Fitting an antibody to a MIP18 family-like domain

How can an antibody cover oily side chains while accommodating the polar groups between them? That is the problem posed by this MIP18 family-like domain-containing protein from Pseudomonadota, whose helices and loops mix aromatic and aliphatic residues with glutamates and asparagine. All structures and binding effects here are computed, and none are measured.

Target sequence: MIRAEAMSEPENATVCDSIRDALRMIIDPELGRNIVDLGLIYDVSVEDGGIAHVTMTTTTKGCPASEYLKEAVRNCVWYVPGVEYAEVRLTYEPAWTPDMMAG

Starting antibody Fv: VH: DVQLVESGGGLVQPGGSRKLSCAASGFPFMYFDMHWVRQAPEKGLEWVAYIMFSGNKKYYADTVKGRFTISRDNPKNTLFLQMTSLRSEDTAMYYCARPHSPYSTSELNGAVWGAGTTVTVSS VL: DIQLTQSPASLAVSLGQRVTISCRASESVLYKRKIFLQWYQQKPGQPPKLLIYAASELASGVPARFSGSGSGTDFSLNIHPVEEDDIAMYFCQQTVKRPYTFGGGTKLEIK

The two are predicted to dock like this:
Amino acid sequence: MIRAEAMSEPENATVCDSIRDALRMIIDPELGRNIVDLGLIYDVSVEDGGIAHVTMTTTTKGCPASEYLKEAVRNCVWYVPGVEYAEVRLTYEPAWTPDMMAG
Amino acid sequence: DVQLVESGGGLVQPGGSRKLSCAASGFPFMYFDMHWVRQAPEKGLEWVAYIMFSGNKKYYADTVKGRFTISRDNPKNTLFLQMTSLRSEDTAMYYCARPHSPYSTSELNGAVWGAGTTVTVSS
Amino acid sequence: DIQLTQSPASLAVSLGQRVTISCRASESVLYKRKIFLQWYQQKPGQPPKLLIYAASELASGVPARFSGSGSGTDFSLNIHPVEEDDIAMYFCQQTVKRPYTFGGGTKLEIK
């Protein structure tokens, strides 16, 4: 059995919420908080066929951990029930600011 | 650069205890799920235990469940395996292993293995 | 548990020949269109080294004379041409379902 068990087939909006919940397990190495609460996840959408699209950023442009974090997001999203394929885009438009944090 | 170094093996009597350590370097340890895999003399490979990058989830092979505890200290880049109630069938080379990808439940796709440490359980 | 049965258990071949090692899984190792089947090489006194992942994907730095194929439950590791450096044990592994399991191994020798 892989990290998550298959569940009932959720609607796309519910899958997006599940993606955000799962991504809270990923900790930013610089600030030590989960990447959702830090505001590093700019957008999450799922199209028909379970193709998930996540737009994300990092706290510092050019951070050595950026590729590790991007890959972590892709892997995490792929395991979410209802996701067949995950595409992750890293952007700095807009640049991240501390005001984007949830707490 | 990427390296895993196990330690803590040795000779132990049946019913005894041992704590193995795995020191990681050259990569951001806190992003990676980690595993222990063992290999008995002239036998195959047996997956032993898994721990999530955060330490939140742990899974064990049935052969060690209840006797072994996997743990990690992310600030110190160290993985542990606490073994208790050791039996002769636990005699093996013990490897720590890092998956290929960070934050992956994956596959012991074998990106990095340590050289191993031997535990010998003998009366 | 998913059992992996390798064959043959051992073989000896001449340099330059082709080797095919079989791995049969007791259940499908496919999940969400990915195949969770790996091949490892292990030389004496060394830890296992990844050769093939996802049944057919060559790991970084592995020579092209190694290849993997198969689907569902039947998989093969192919080595062509065999070189002296290939003397080792070979293991298949599945990671689709816990407990993650390995095949019993195949010992390759050169005549």

Numbering is sequential along each chain. Antibody residues are marked VH or VL, and unmarked residues belong to the target. Each variant is built on and compared with the parent sequence, the best design so far.

Problem: What does VH Y50->W + VH P102->W + VL Y31->F + VL R33->W do? VH P102 touches Y68 and E71, and its backbone hydrogen-bonds to N75. VL Y31 meets I2 and W78, VL R33 forms a salt bridge with E84, and VH Y50 has no steady partner.

Solution: Predicted affinity is far lower, and no reliable complex emerges. Added bulk or the missing salt bridge could be responsible.

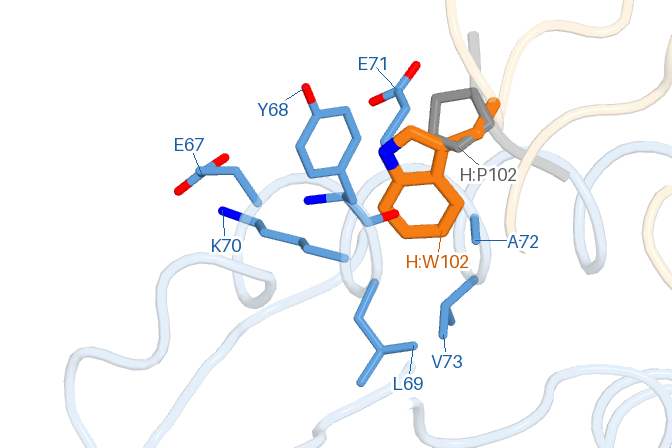
VH P102->W near Y68, E71 and A72, overlaid on the parent pose, with the old side chain gray, the new one orange and the target blue. Throughout, dashed lines are the polar contacts of just the one model drawn; some don't hold up in repeat predictions, and the text doesn't count them.

Problem: How does VH Y50->Q + VH S101->P fare? VH Y50 makes no lasting contact, while VH S101, in CDR-H3, grazes E71 and N75.

Solution: This is a far better predicted binder and becomes the parent sequence. The new residues hardly meet the target, but the antibody resettles. VH F27 reaches Y68 and VH Y31 trades P29 for I26 and A72, while VH M52 leaves M25 and VH P102 leaves E71. Proline may stiffen the loop in a useful shape.

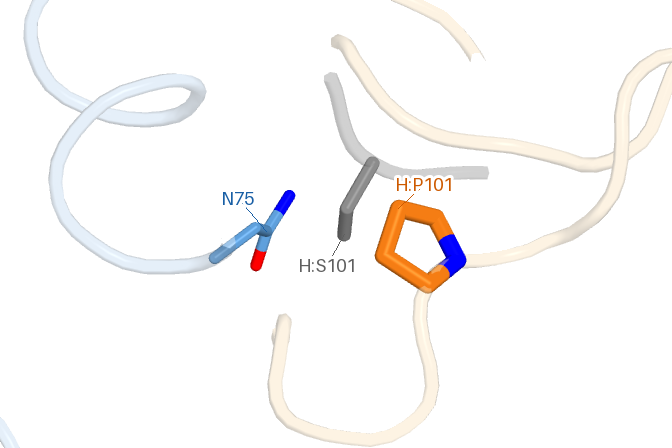
VH S101->P beside N75, with the old binder overlaid on the new pose.

Problem: Neither VH Q50 nor VH P99 holds on to the target. What comes of VH Q50->Y + VH P99->F?

Solution: Predicted affinity increases, and both changes carry forward. VH Y50 only brushes M1 and VH F99 has no stable contact, yet VH M52 regains M25 and VH Y103 hydrogen-bonds to N75, suggesting an indirect effect. Since position 50 is tyrosine again, the earlier gain probably owes more to VH P101.

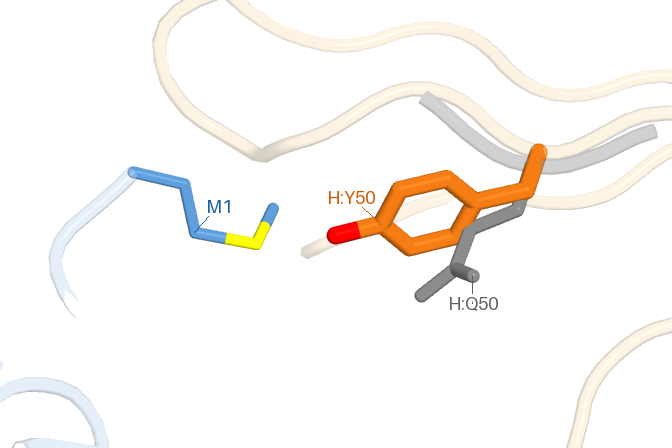
VH Q50->Y near M1.

Problem: In CDR-L1, VL Y31 rests on W78 and VL I35 has no regular partner. What about VL Y31->N + VL I35->N?

Solution: Predicted affinity is about the same, so the parent sequence stays. VL N31 still meets W78, apparently without needing a ring. VL K32 gains contact with E84 but loses its hydrogen bond to the V80 backbone.

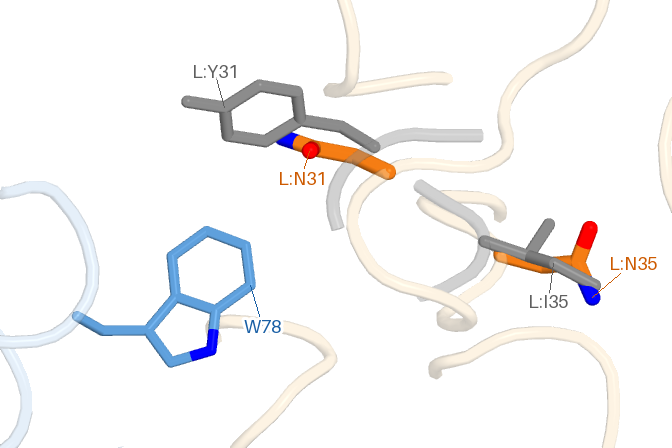
VL Y31->N + VL I35->N near W78.

Problem: VH Y103 hydrogen-bonds to N75 and lies against W78 and Y79, while VL Y31 touches W78. How does VH Y103->L + VL Y31->R compare?

Solution: It is inferior by the score. VH L103 keeps W78 and bonds to R74 through its backbone, but loses N75 and Y79. Although VL R31 reaches W78 and Y79, VH N109 loses its hydrogen bonds to E71 and N75. A weakened polar network is a plausible cause.

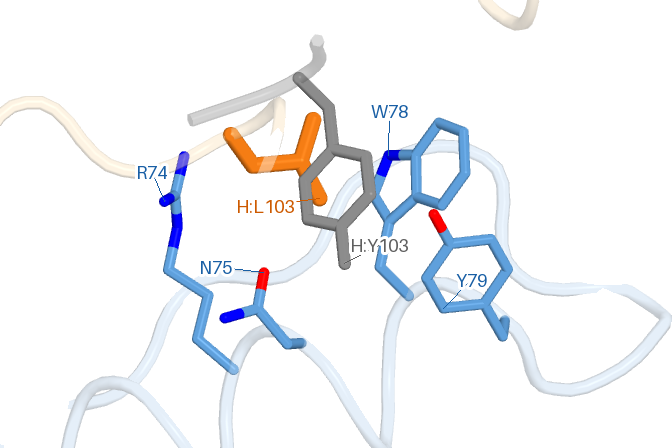
VH Y103->L among R74, N75, W78 and Y79.

Problem: What happens with VH F53->D + VH Y103->K? VH F53, in CDR-H2, covers M25 and I26, and VH Y103 spans N75, W78 and Y79.

Solution: Predicted affinity decreases sharply, with no dependable placement. Both changes put charge against largely nonpolar surfaces, where shedding water is probably costly.

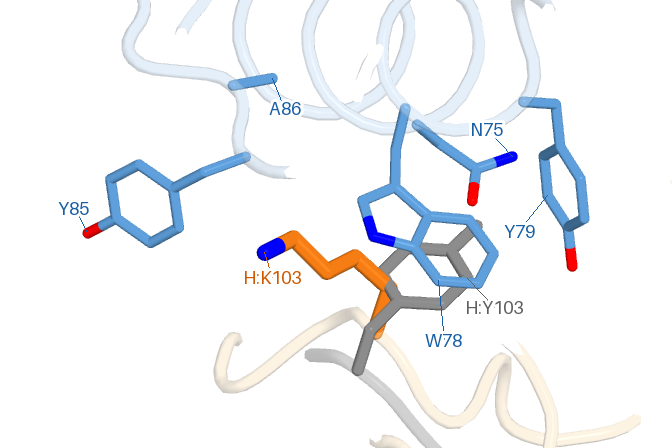
VH Y103->K near N75, W78 and Y79.

Problem: What follows from VH H100->R + VL Y31->N + VL I35->N + VL R98->Y? VL Y31 touches W78, and VL R98 sits near the similarly charged R3. The other two lack steady contacts.

Solution: Predicted affinity is higher, and all four changes join the parent sequence. The asparagines behave as before, when they were neutral, which points to VH R100 or VL Y98. Neither settles against the target. Relieving repulsion from R3 is a reasonable explanation, though it is not isolated.

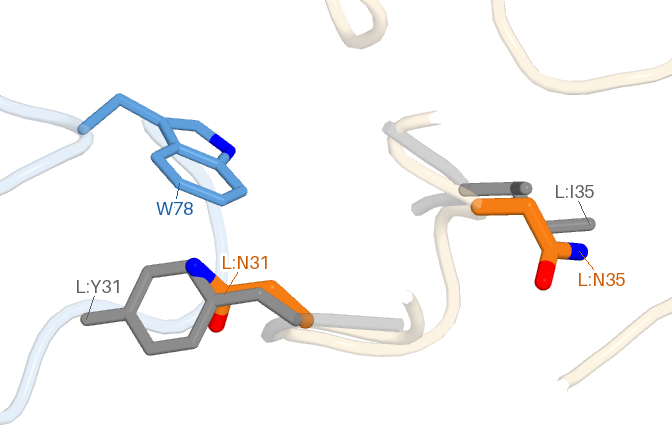
VL Y31->N + VL I35->N beside W78.

Problem: VH F53 sits on M25 and I26, and VH N56 skims M25. What is the effect of VH F53->H + VH N56->T?

Solution: The pair is expected to hurt. Both new residues keep the old partners, so contacts alone do not explain it. Histidine may be too polar for this greasy patch.

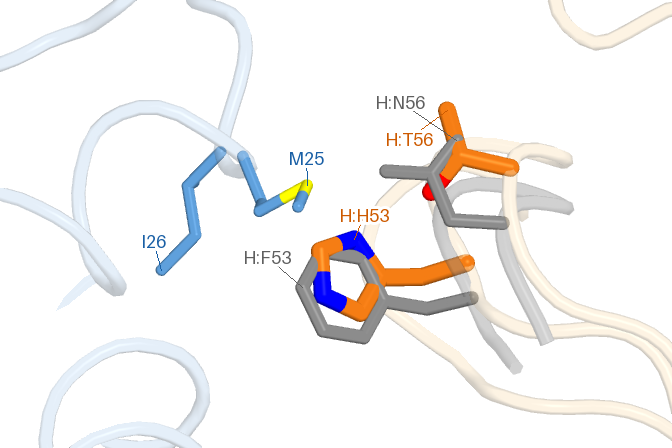
VH F53->H + VH N56->T by M25 and I26.

Problem: How does VH Y31->D + VH S106->M + VL R33->K + VL F36->L turn out? VH Y31, in CDR-H1, nestles among I26, Y68, L69 and A72. VH S106 touches E71, VL F36 touches W78, and VL R33 now lacks a steady partner.

Solution: It is a much poorer predicted binder, and its position is uncertain. Aspartate in a hydrophobic hollow is one suspect among the four changes.

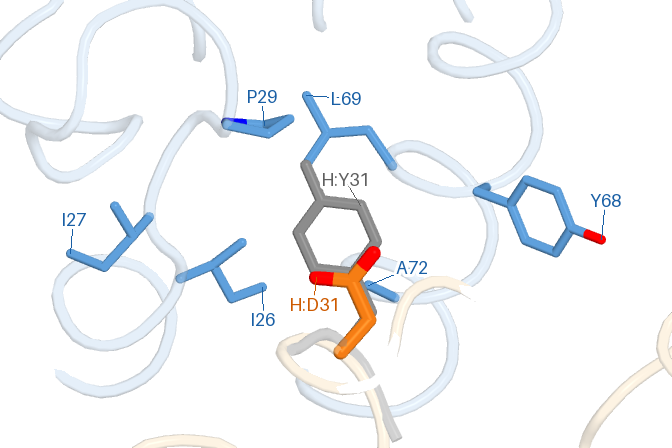
VH Y31->D amid I26, Y68, L69 and A72.

Problem: VH F32 leans on Y68, and VH Y103 engages N75, W78 and Y79. What does VH F32->A + VH Y103->N bring?

Solution: Predicted affinity is much lower. VH A32 falls short of Y68. VH N103 hydrogen-bonds to N75 and, through its backbone, to R74, and keeps W78 but loses Y79. These bonds seem unable to make up for two missing rings.

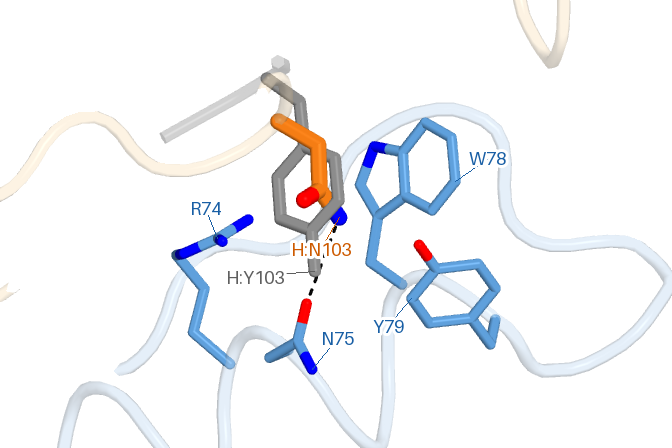
VH Y103->N with R74, N75, W78 and Y79.

Problem: And VH F32->G + VH S104->R? VH F32 contacts Y68, while VH S104 just reaches E71.

Solution: The variant is far inferior by the score. Glycine loses Y68, arginine brushes the positive R74, and VH N109 gives up its bonds to E71 and N75. Lost packing, a looser loop or charge repulsion could each contribute.

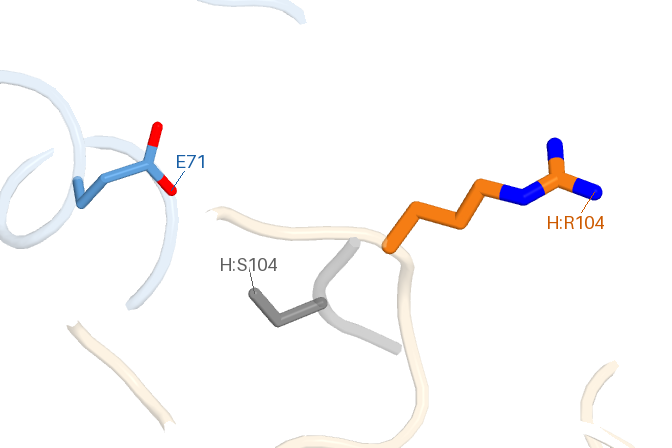
VH S104->R near E71.

Problem: VH L108 lies along E67 and Y68, and VL R33 has no fixed partner. What does VH L108->V + VL R33->Q do?

Solution: Predicted affinity is essentially unchanged, and the parent sequence stands. Valine keeps both partners and adds E71. VH S104 and VH S106 gain hydrogen bonds to E71 and E67 respectively, perhaps offsetting the one VH N109 loses to N75.

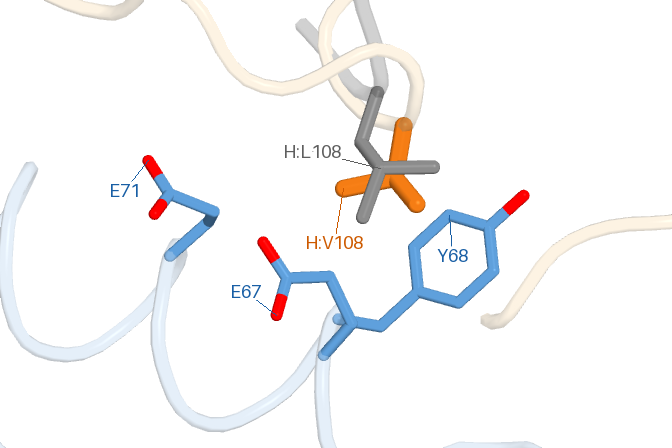
VH L108->V against E67, Y68 and E71.

Problem: What results from VH Y31->L + VH S54->Y? VH Y31 contacts I26, Y68, L69 and A72, while VH S54 grazes M25.

Solution: The score is about level, so neither change is kept. Leucine retains all but I26, and the new tyrosine covers M25 and I27. Either both are tolerated, or a gain hides a loss.

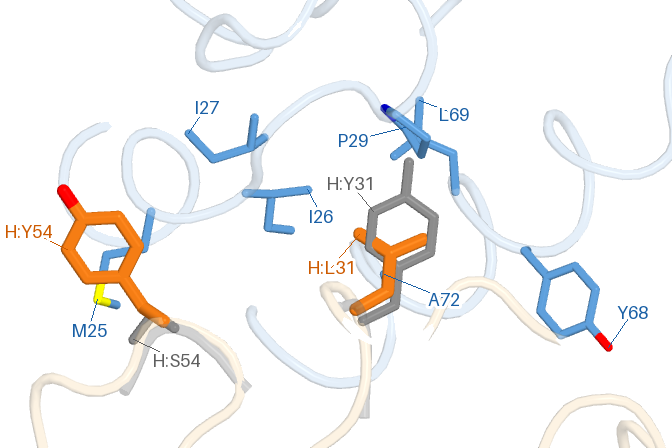
VH Y31->L + VH S54->Y near M25, I27, Y68 and L69.

Problem: VH Y31 and VH F32 both press on Y68, with the tyrosine also meeting I26, L69 and A72. How does VH Y31->E + VH F32->K do?

Solution: It is expected to hurt greatly, and no trustworthy arrangement is found. This nonpolar surface probably offers little to compensate for buried charges.

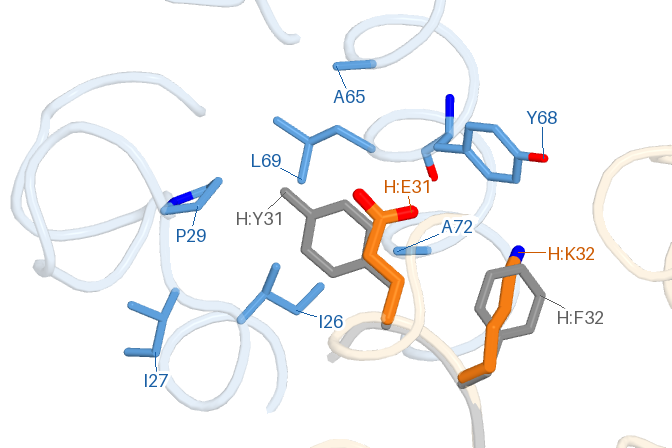
VH Y31->E + VH F32->K near I26, Y68 and L69, overlaid on the parent pose.

Problem: What about VH F53->Y + VH Y103->L? The old phenylalanine touches M25 and I26, and the old tyrosine N75, W78 and Y79.

Solution: Predicted affinity decreases steeply. VH Y53 retains only I26 and VH L103 only W78, while CDR-H1 contacts rearrange. Leucine again loses N75 and Y79, and the added hydroxyl at VH 53 may fit poorly.

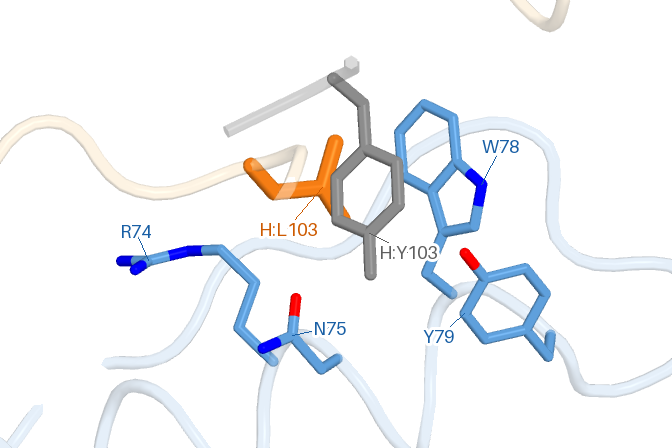
VH Y103->L near N75, W78 and Y79.

Problem: VH F53 rests against M25 and I26, and VH L108 against E67 and Y68. Where does VH F53->L + VH L108->R lead?

Solution: Predicted affinity is far lower. Leucine loses M25 and scarcely reaches I26, while arginine keeps its neighbors without forming a salt bridge to E67. Oiliness alone may be insufficient at VH 53, though the arginine could share the blame.

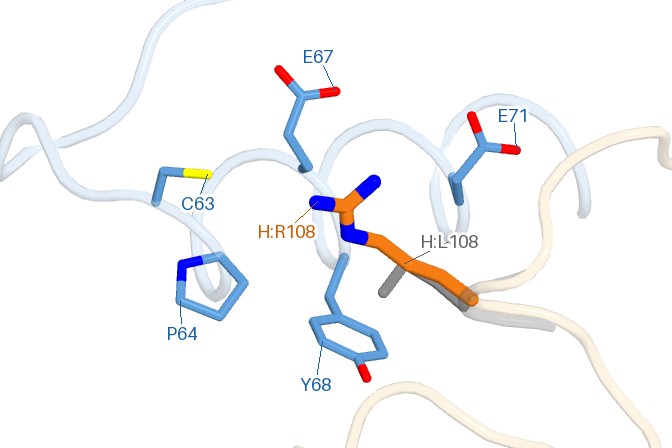
VH L108->R near E67, Y68 and E71.

The best design is a far better predicted binder than the start, with a confidently modelled interface. It carries VH P99->F + VH H100->R + VH S101->P + VL Y31->N + VL I35->N + VL R98->Y.

Final sequence: VH: DVQLVESGGGLVQPGGSRKLSCAASGFPFMYFDMHWVRQAPEKGLEWVAYIMFSGNKKYYADTVKGRFTISRDNPKNTLFLQMTSLRSEDTAMYYCARFRPPYSTSELNGAVWGAGTTVTVSS VL: DIQLTQSPASLAVSLGQRVTISCRASESVLNKRKNFLQWYQQKPGQPPKLLIYAASELASGVPARFSGSGSGTDFSLNIHPVEEDDIAMYFCQQTVKYPYTFGGGTKLEIK

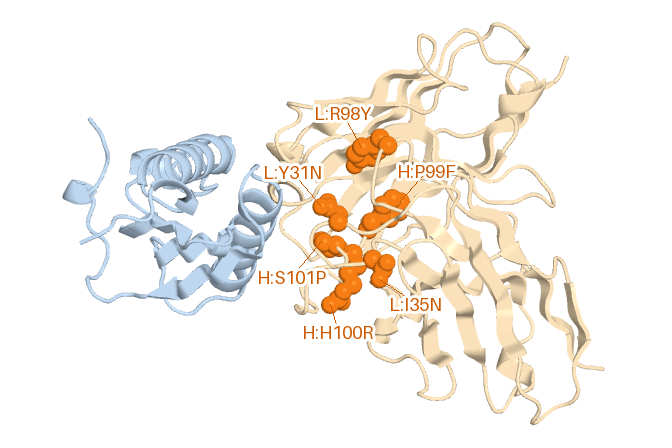
The final complex, with the target pale blue, the binder pale orange and side chains that differ from the start as orange spheres.

The predictions favor nonpolar cover over much of this site: phenylalanine at VH 53 for M25 and I26, phenylalanine at VH 32 for Y68, and tyrosine or possibly leucine at VH 31 for the hollow by L69 and A72. Tyrosine at VH 103 combines packing on W78 and Y79 with a hydrogen bond to N75. Leucine or valine suits VH 108.

Polar partners complete the modelled interface, with VH N109 bonding to E71 and N75, and VL K32 to the backbone of W78 and V83. Behind these contacts, the predictions favor proline at VH 101 and perhaps an uncharged VL 98. They argue against charge at VH 31, 32, 53 and 103, and against trimming the rings at the last three, although each such change was tried alongside others.